The target was a bacterial transcriptional repressor. Its binding site lay along a β-strand near the C-terminal end of the chain, with adjoining strands and loops, and mixed hydrophobic side chains with acidic ones. The structures and binding effects described here were all inferred by computation, and none was measured.

Target sequence: MRRGIVKPENVKETTQLGQRQTRQRDAVLSVISEASGPLSVPEIHQRATEKQIGIGIATIYRTLKLLQENAQIHAVILPSGESRFEPARLGHHEHFQCRKCSQVFDIHACPLNLPRNTTLEGGFVVEDHELTLYGTCPTCVA

Starting sequence of the 70-residue minibinder: MRISIELFRDENGNLVIRITIDDRVFEFSGGDGMTVTLEEDDETNTALLTIRPPVGDLEIVLRLFLRRAQ

Structure prediction before any mutation:
Amino acid sequence: MRRGIVKPENVKETTQLGQRQTRQRDAVLSVISEASGPLSVPEIHQRATEKQIGIGIATIYRTLKLLQENAQIHAVILPSGESRFEPARLGHHEHFQCRKCSQVFDIHACPLNLPRNTTLEGGFVVEDHELTLYGTCPTCVA
Amino acid sequence: MRISIELFRDENGNLVIRITIDDRVFEFSGGDGMTVTLEEDDETNTALLTIRPPVGDLEIVLRLFLRRAQ
Repeated sequence: MRRGIVKPENVKETTQLGQRQTRQRDAVLSVISEASGPLSVPEIHQRATEKQIGIGIATIYRTLKLLQENAQIHAVILPSGESRFEPARLGHHEHFQCRKCSQVFDIHACPLNLPRNTTLEGGFVVEDHELTLYGTCPTCVA
Repeated sequence: MRISIELFRDENGNLVIRITIDDRVFEFSGGDGMTVTLEEDDETNTALLTIRPPVGDLEIVLRLFLRRAQ
């Protein structure tokens, strides 16, 4: 048998709609995942444009909805009520928002240890918490 | 629910904010003379704790989502 030579598989034909939707989801997810904190829709669009990814605002909204439904991202609701988007993460993490540039950064060293289902005095149980710091980021410090 | 806030200097002279919620302790580096507000919303079962140091522009916002034990 002369089949001792293994050739690479050259099957590249999947449905182009499925491949395009997957590439769009991967692109939006990549932009969100590479950021140092949760992004707004305009920020996602700006960063996609800087990477020469031709994706419109309407497509970003649709893609975010799909990513949320698949639990790959979640919305961060800031104390102002503003929504941002970040990758899904185990447990929780904290955010810092710069007062000058409004960019939101992840805080990776959490000083608060208040797990879900912690019992407090008076019969209260903590279901969740959110911690946001406000200040001036290193780029904006004069 | 019982909250206490302490201000002290550590060994390096850095100002530290220590927040105690019941018997849990949390420490932050911050300024003297903190302004603290606590807002509760019984309709949503949330508590919002806002802490502002007297100098700088740092603000700490902690939101708790609570339920009553049955």

In the starting model, the binder's sixth strand and the residue just past it, E59 to A69, formed backbone hydrogen bonds along the target from Y134 back to G123. Binder E59, R63 and R67 added salt bridges to target R99, E130 and E127, respectively. Each candidate was made from, and compared with, the best design up to that point, called the parent sequence.

The first candidate combined F26K with L62S, and its predicted binding was weaker. Binder L62, on the sixth strand, had rested against target L112, H129 and L131, whereas serine made only a hydrogen bond to the backbone of target E130. Nearby binder residues I60, L64 and L66 picked up hydrophobic contacts, evidently without making up the difference. Position 26, on the third strand, had no lasting contact as either residue, so losing the leucine was the likelier cause, although the edits were not separated.

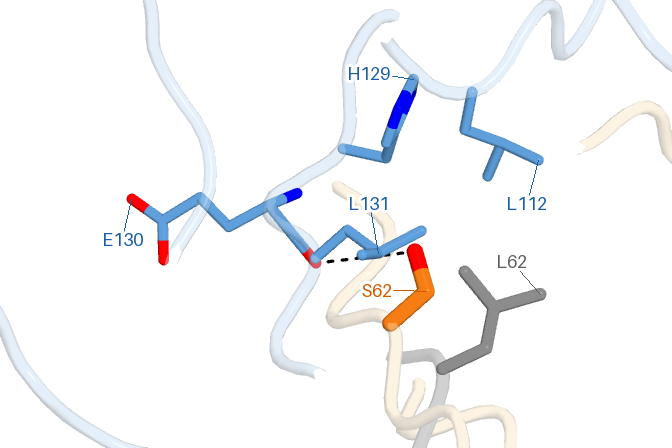
L62S beside target L112, H129, E130 and L131, with the old side chain in gray, the new one in orange and target residues in blue. Throughout, dashed lines are the polar contacts of just the one model drawn; the description keeps to bonds found in a majority of the models.

F26Y alone left predicted binding about the same. The added hydroxyl did not bring this position into steady contact with the target. A contact appeared elsewhere, between binder L7 and target L112, but brought no clear benefit, and the edit was not kept.

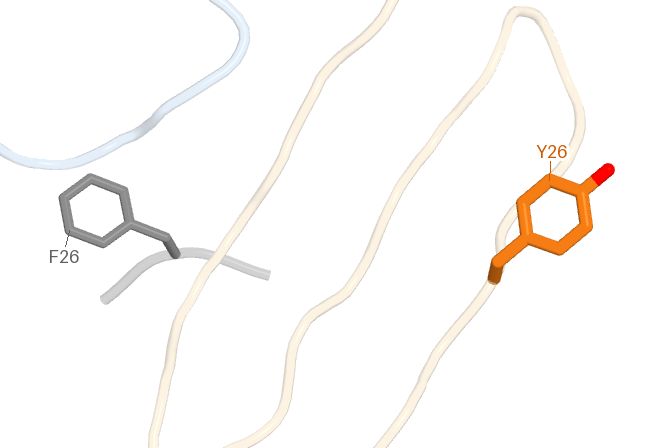
F26Y, with the old binder overlaid on the new pose and no target residue near enough to draw.

A candidate carrying R63L and R67W, both on the sixth strand, ranked worse. The backbone hydrogen bonds at both positions survived, but the salt bridges to target E130 and E127 disappeared, and tryptophan retained packing only against target V125. Binder F65 also lost its contact with target E130, and binder D57 its bond to the backbone of target T136. Hydrophobic side chains probably suited this acidic stretch less well than arginines, though the cost could not be divided between the edits.

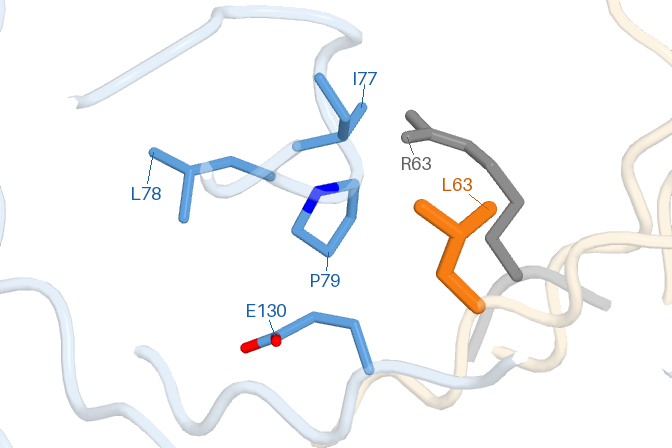
R63L with target I77, L78, P79 and E130.

Pairing M1G with F26E had no appreciable predicted effect. Neither the binder's N-terminal residue nor position 26 engaged the target before or after, which may explain why even trading an aromatic ring for a negative charge was tolerated. The parent sequence stayed as it was.

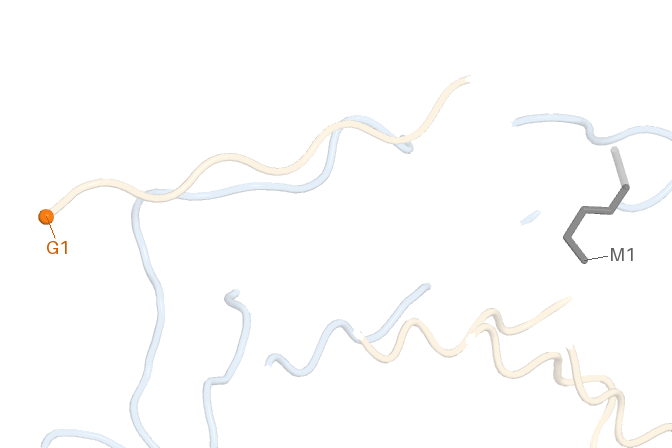
M1G, with the old binder superposed on the new pose and the target too distant to appear.

D22Q, in a binder loop, ranked level with the parent sequence and was not adopted. It removed a negative charge at a position where neither aspartate nor glutamine had a consistent partner on the target.

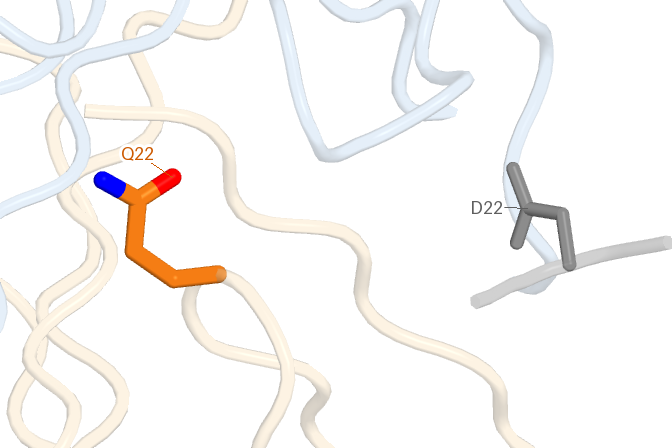
D22Q in an overlay of the old binder on the new pose, with no target residue in drawing range.

With F26W, predicted binding was essentially unchanged. Even the largest aromatic side chain found no stable contact with the target from this part of the third strand, and phenylalanine was retained.

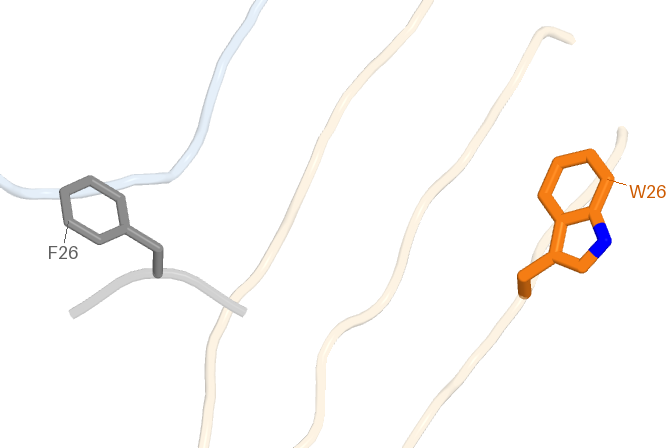
F26W, with the old binder laid over the new pose and no target residue close enough to show.

The L66S candidate was predicted to bind more weakly. On the binder's sixth strand, leucine had lain against both target F124 and V126, while serine reached only F124. Binder D57 also lost its hydrogen bond to the backbone of target T136. A short polar side chain probably covered too little of this hydrophobic patch.

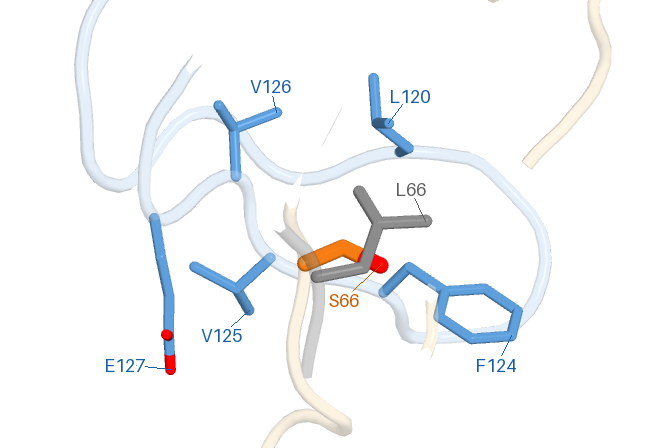
L66S with target L120, F124, V125, V126 and E127.

The combination of E27D and R67D was computed to be unfavorable. Binder position 27, on the third strand, stayed out of the interface. At position 67, aspartate preserved the backbone bond to target V125 but lost the packing against it, and put a negative charge close to target E127 where there had been a salt bridge. Repulsion was a plausible explanation. Together with the earlier tryptophan variant, this suggested that the position benefited from a positive charge, although it was not edited alone in either case.

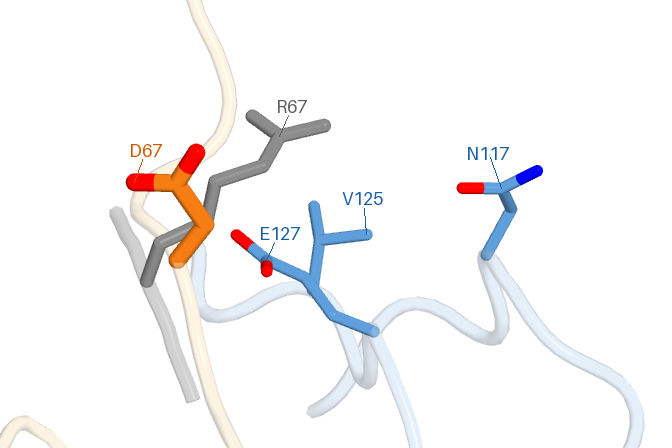
R67D beside target N117, V125 and E127.

R24E with F26R ranked about the same as the parent sequence, and neither edit was kept. They reversed one charge and introduced another on the binder's third strand, without either position engaging the target. Elsewhere, binder I5 came to rest against target P111, to no evident advantage.

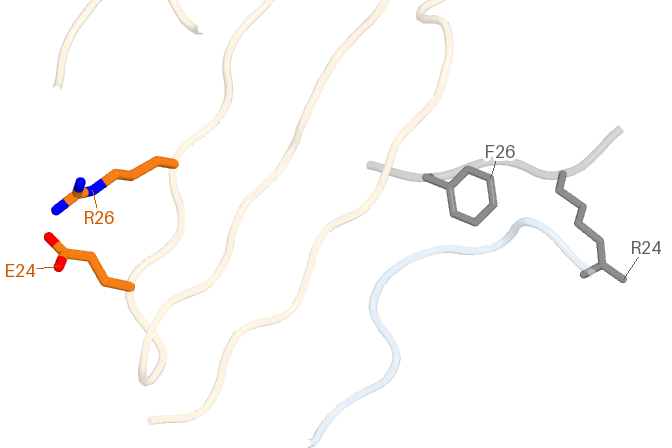
F26R and R24E, with the old binder overlaid on the new pose and no target residue within range.

The predicted effect of R24T was roughly neutral, so the starting design remained the parent sequence. Like arginine and glutamate before it, threonine had no lasting target contact, which suggested that the charge at binder position 24 mattered little to the interface.

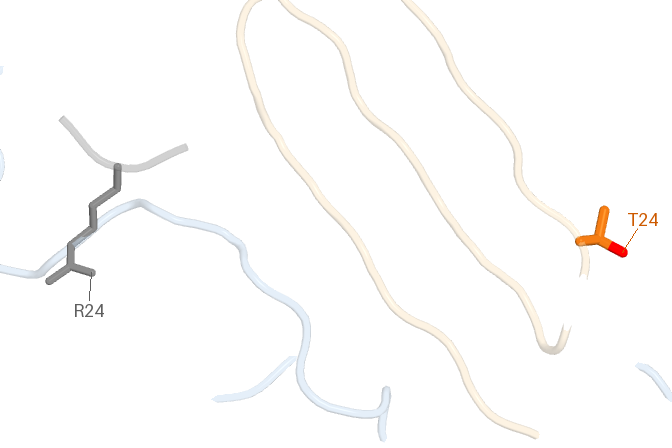
R24T, with the old binder superposed on the new pose and no target residue near enough to appear.

V55P ranked better and became the new parent sequence. Neither valine nor proline, in the loop leading into the binder's sixth strand, touched the target consistently. Elsewhere, binder L38 and A47 gained packing against target F124, and binder R63 against target L78, while binder D57 lost its backbone bond to target R99, its packing against G135 and its bond to the backbone of T136. Proline restricts the backbone and may have altered how the binder sat on the target, but no direct contact explained the gain.

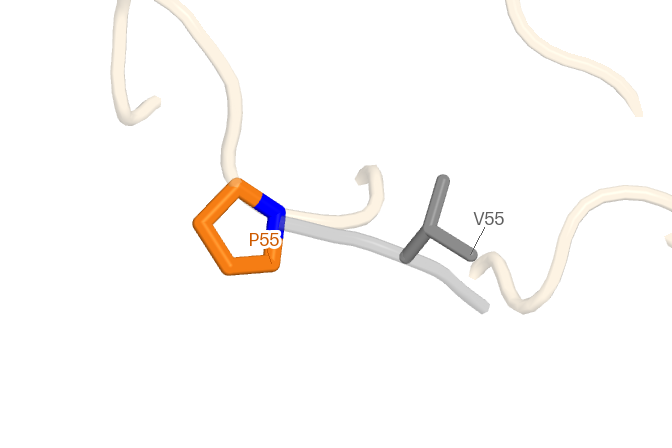
V55P, with the old binder laid onto the new pose and the target too far away to draw.

The candidate with L7I and L64K ranked far worse. In the parent sequence, binder L7 on the first strand had only grazed target L120, and binder L64 on the sixth had leaned against target H129. The edited binder could not be placed reliably on the target, so its contacts could not be read. A charged lysine in a partly hydrophobic part of the interface was one possible cause, but a contribution from the isoleucine could not be excluded.

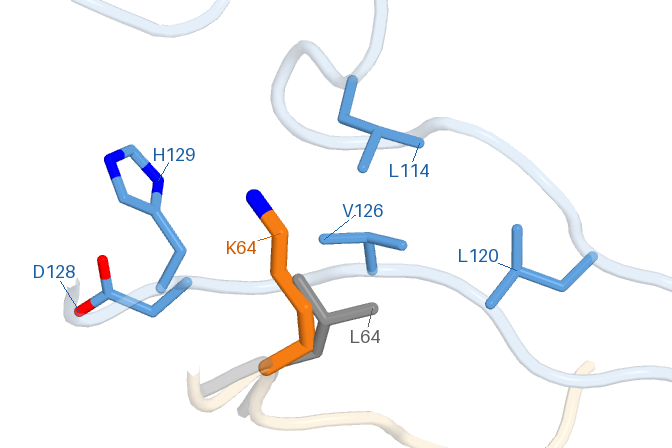
L64K with target L114, L120, V126, D128 and H129.

With I3L and I21R together, predicted binding was stronger, and both edits were carried forward. On the binder's first strand, I3 had contacted target I107 and A109, whereas leucine lay against target P111 and L133. Binder I5 gained packing and a backbone hydrogen bond with target P111, and binder L62 gained packing against target L112. Position 21, on the second strand, had no steady contact before or after. The differently branched leucine may have helped the first strand pair with the target, although neither edit was tested alone.

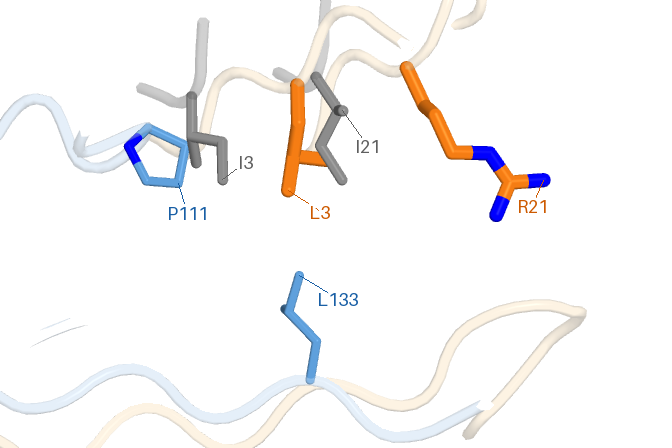
I3L and I21R with target P111 and L133, the old binder overlaid on the new pose.

L64E had a negative predicted effect. Binder L64 had by then been resting against target L114, and glutamate only brushed target L112, L114, V126, D128 and H129. A carboxylate was probably a poor match for these hydrophobic side chains and the nearby aspartate. Read alongside the lysine candidate, this suggested that neither charge suited position 64.

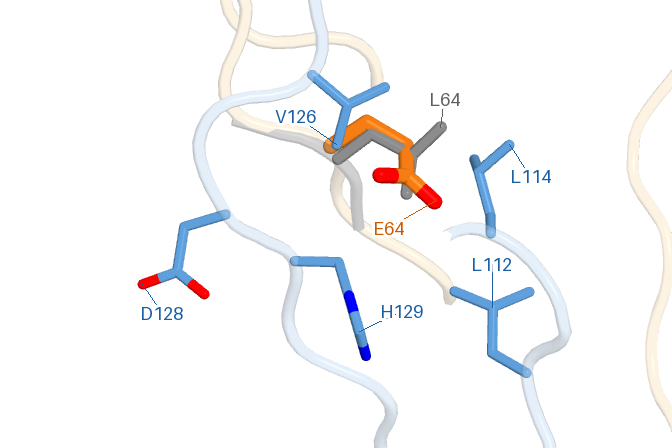
L64E among target L112, L114, V126, D128 and H129.

R9Y was computed to be favorable and joined the parent sequence. Binder R9, on the first strand, had packed against target E121 and formed a salt bridge with it. Tyrosine gave up the salt bridge but kept the packing, added a hydrogen bond to the backbone of E121 and reached target L120. An aromatic ring with a polar tip seemed to serve this mixed surface better than a charge pair did.

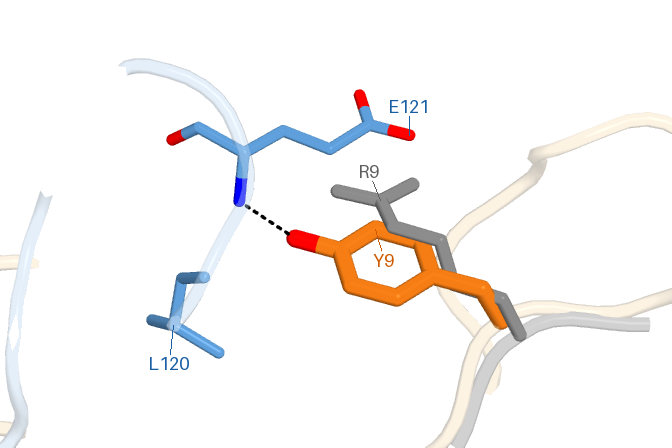
R9Y beside target L120 and E121.

After V61L, predicted binding was far weaker. Valine, on the binder's sixth strand, had touched both target P79 and Y134. Leucine kept P79 and the backbone bond to target T132, but lost Y134. Binder R63 also lost its packing against target P79 and E130, and neither its regained salt bridge to E130 nor a bond from binder R68 to the backbone of target G122 compensated. The compact, β-branched valine, which favors strand conformations, probably fitted here better than the longer leucine.

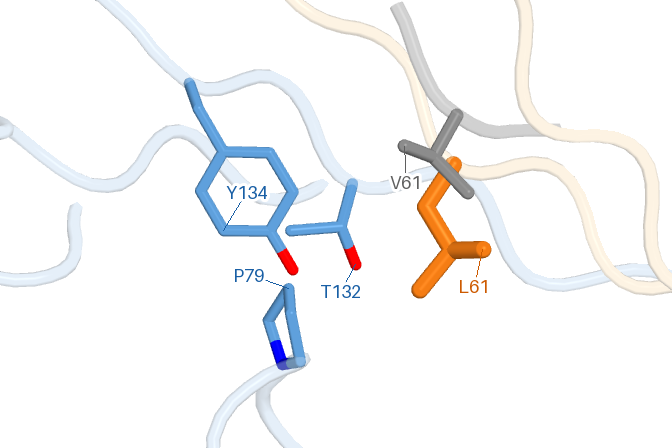
V61L with target P79, T132 and Y134.

A candidate combining I5L and E6S, both on the first strand, was predicted to bind much more weakly. Binder I5 had made backbone hydrogen bonds with target P111 and N113 and had packed against P111, L112 and L131. Leucine retained only the L112 contact, and binder R63 lost its packing against target E130. Position 6 merely skimmed target N113 as either residue. Losing the strand pairing at position 5 was the likelier cause, though the serine may have contributed.

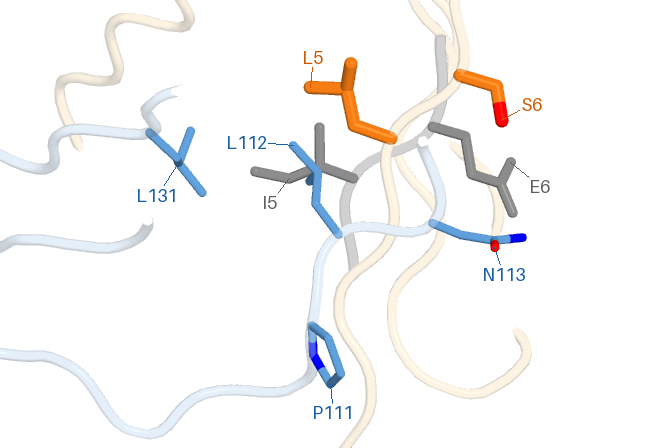
I5L and E6S beside target P111, L112, N113 and L131.

R52Y with L64M was computed to be strongly unfavorable. Binder R52, on the fifth strand, had made only glancing contact with target P79, and tyrosine made no lasting contact. At position 64, leucine had touched target L114 and V126, while methionine kept only L114. Binder I60 and L62 gained contacts with target L131 and H129, respectively, and binder R63 traded its packing against target E130 for a salt bridge. The more flexible methionine may have filled the site less well, but these modest changes did not fully explain so large a drop, and the edits were not separated.

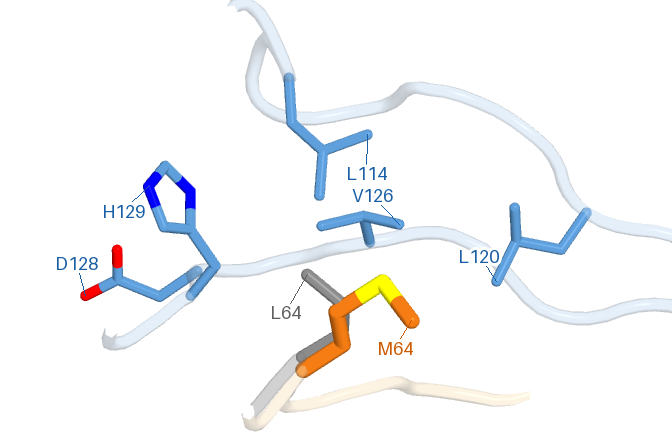
L64M with target L114, L120, V126, D128 and H129.

The best design overall was the R9Y candidate, which also carried V55P, I3L and I21R. It ranked far better than the starting design, and its interface was predicted with confidence.

Final sequence: MRLSIELFYDENGNLVIRITRDDRVFEFSGGDGMTVTLEEDDETNTALLTIRPPPGDLEIVLRLFLRRAQ

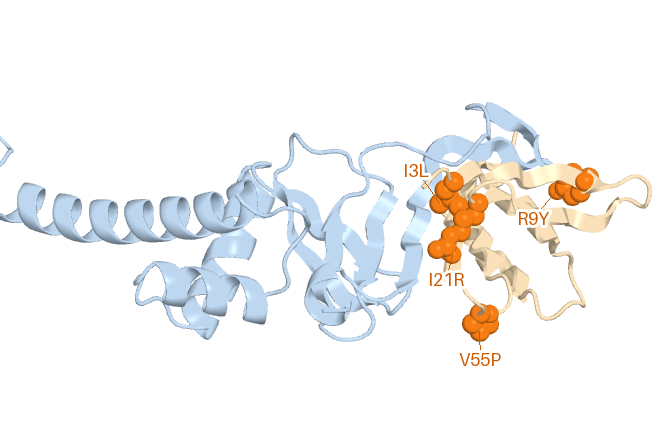
The whole final complex, with the target in pale blue, the binder in pale orange and the side chains that differ from the start as orange spheres.

Against this target, the predictions favored backbone pairing through two binder strands: the sixth along target G123 to Y134, and the first at target P111 and N113. They favored closely fitting hydrophobic side chains on those strands, with binder V61 against target P79 and Y134, L62 against L112 and L131, L64 against L114 and V126, and L66 against L120, F124 and V126. On the first strand, the preferred design had leucine at 3, isoleucine at 5 and a tyrosine at 9 spanning target L120 and E121. Arginines were preferred at binder positions 63 and 67, facing target E130 and E127, as was proline at loop position 55. Binder E59 paired with target R99, I60 and F65 packed along the target strand, and binder L38, E40, A47 and R68 surrounded target F124, but none of these was varied.

The predictions disfavored candidates with serine at binder position 62 or 66, a charge at 64 or an acid at 67. Hydrophobicity alone appeared insufficient, since V61L and the pairs containing I5L or L64M all ranked far worse. Edits at binder positions 1, 22, 24 and 26, away from the interface, offered no predicted gain.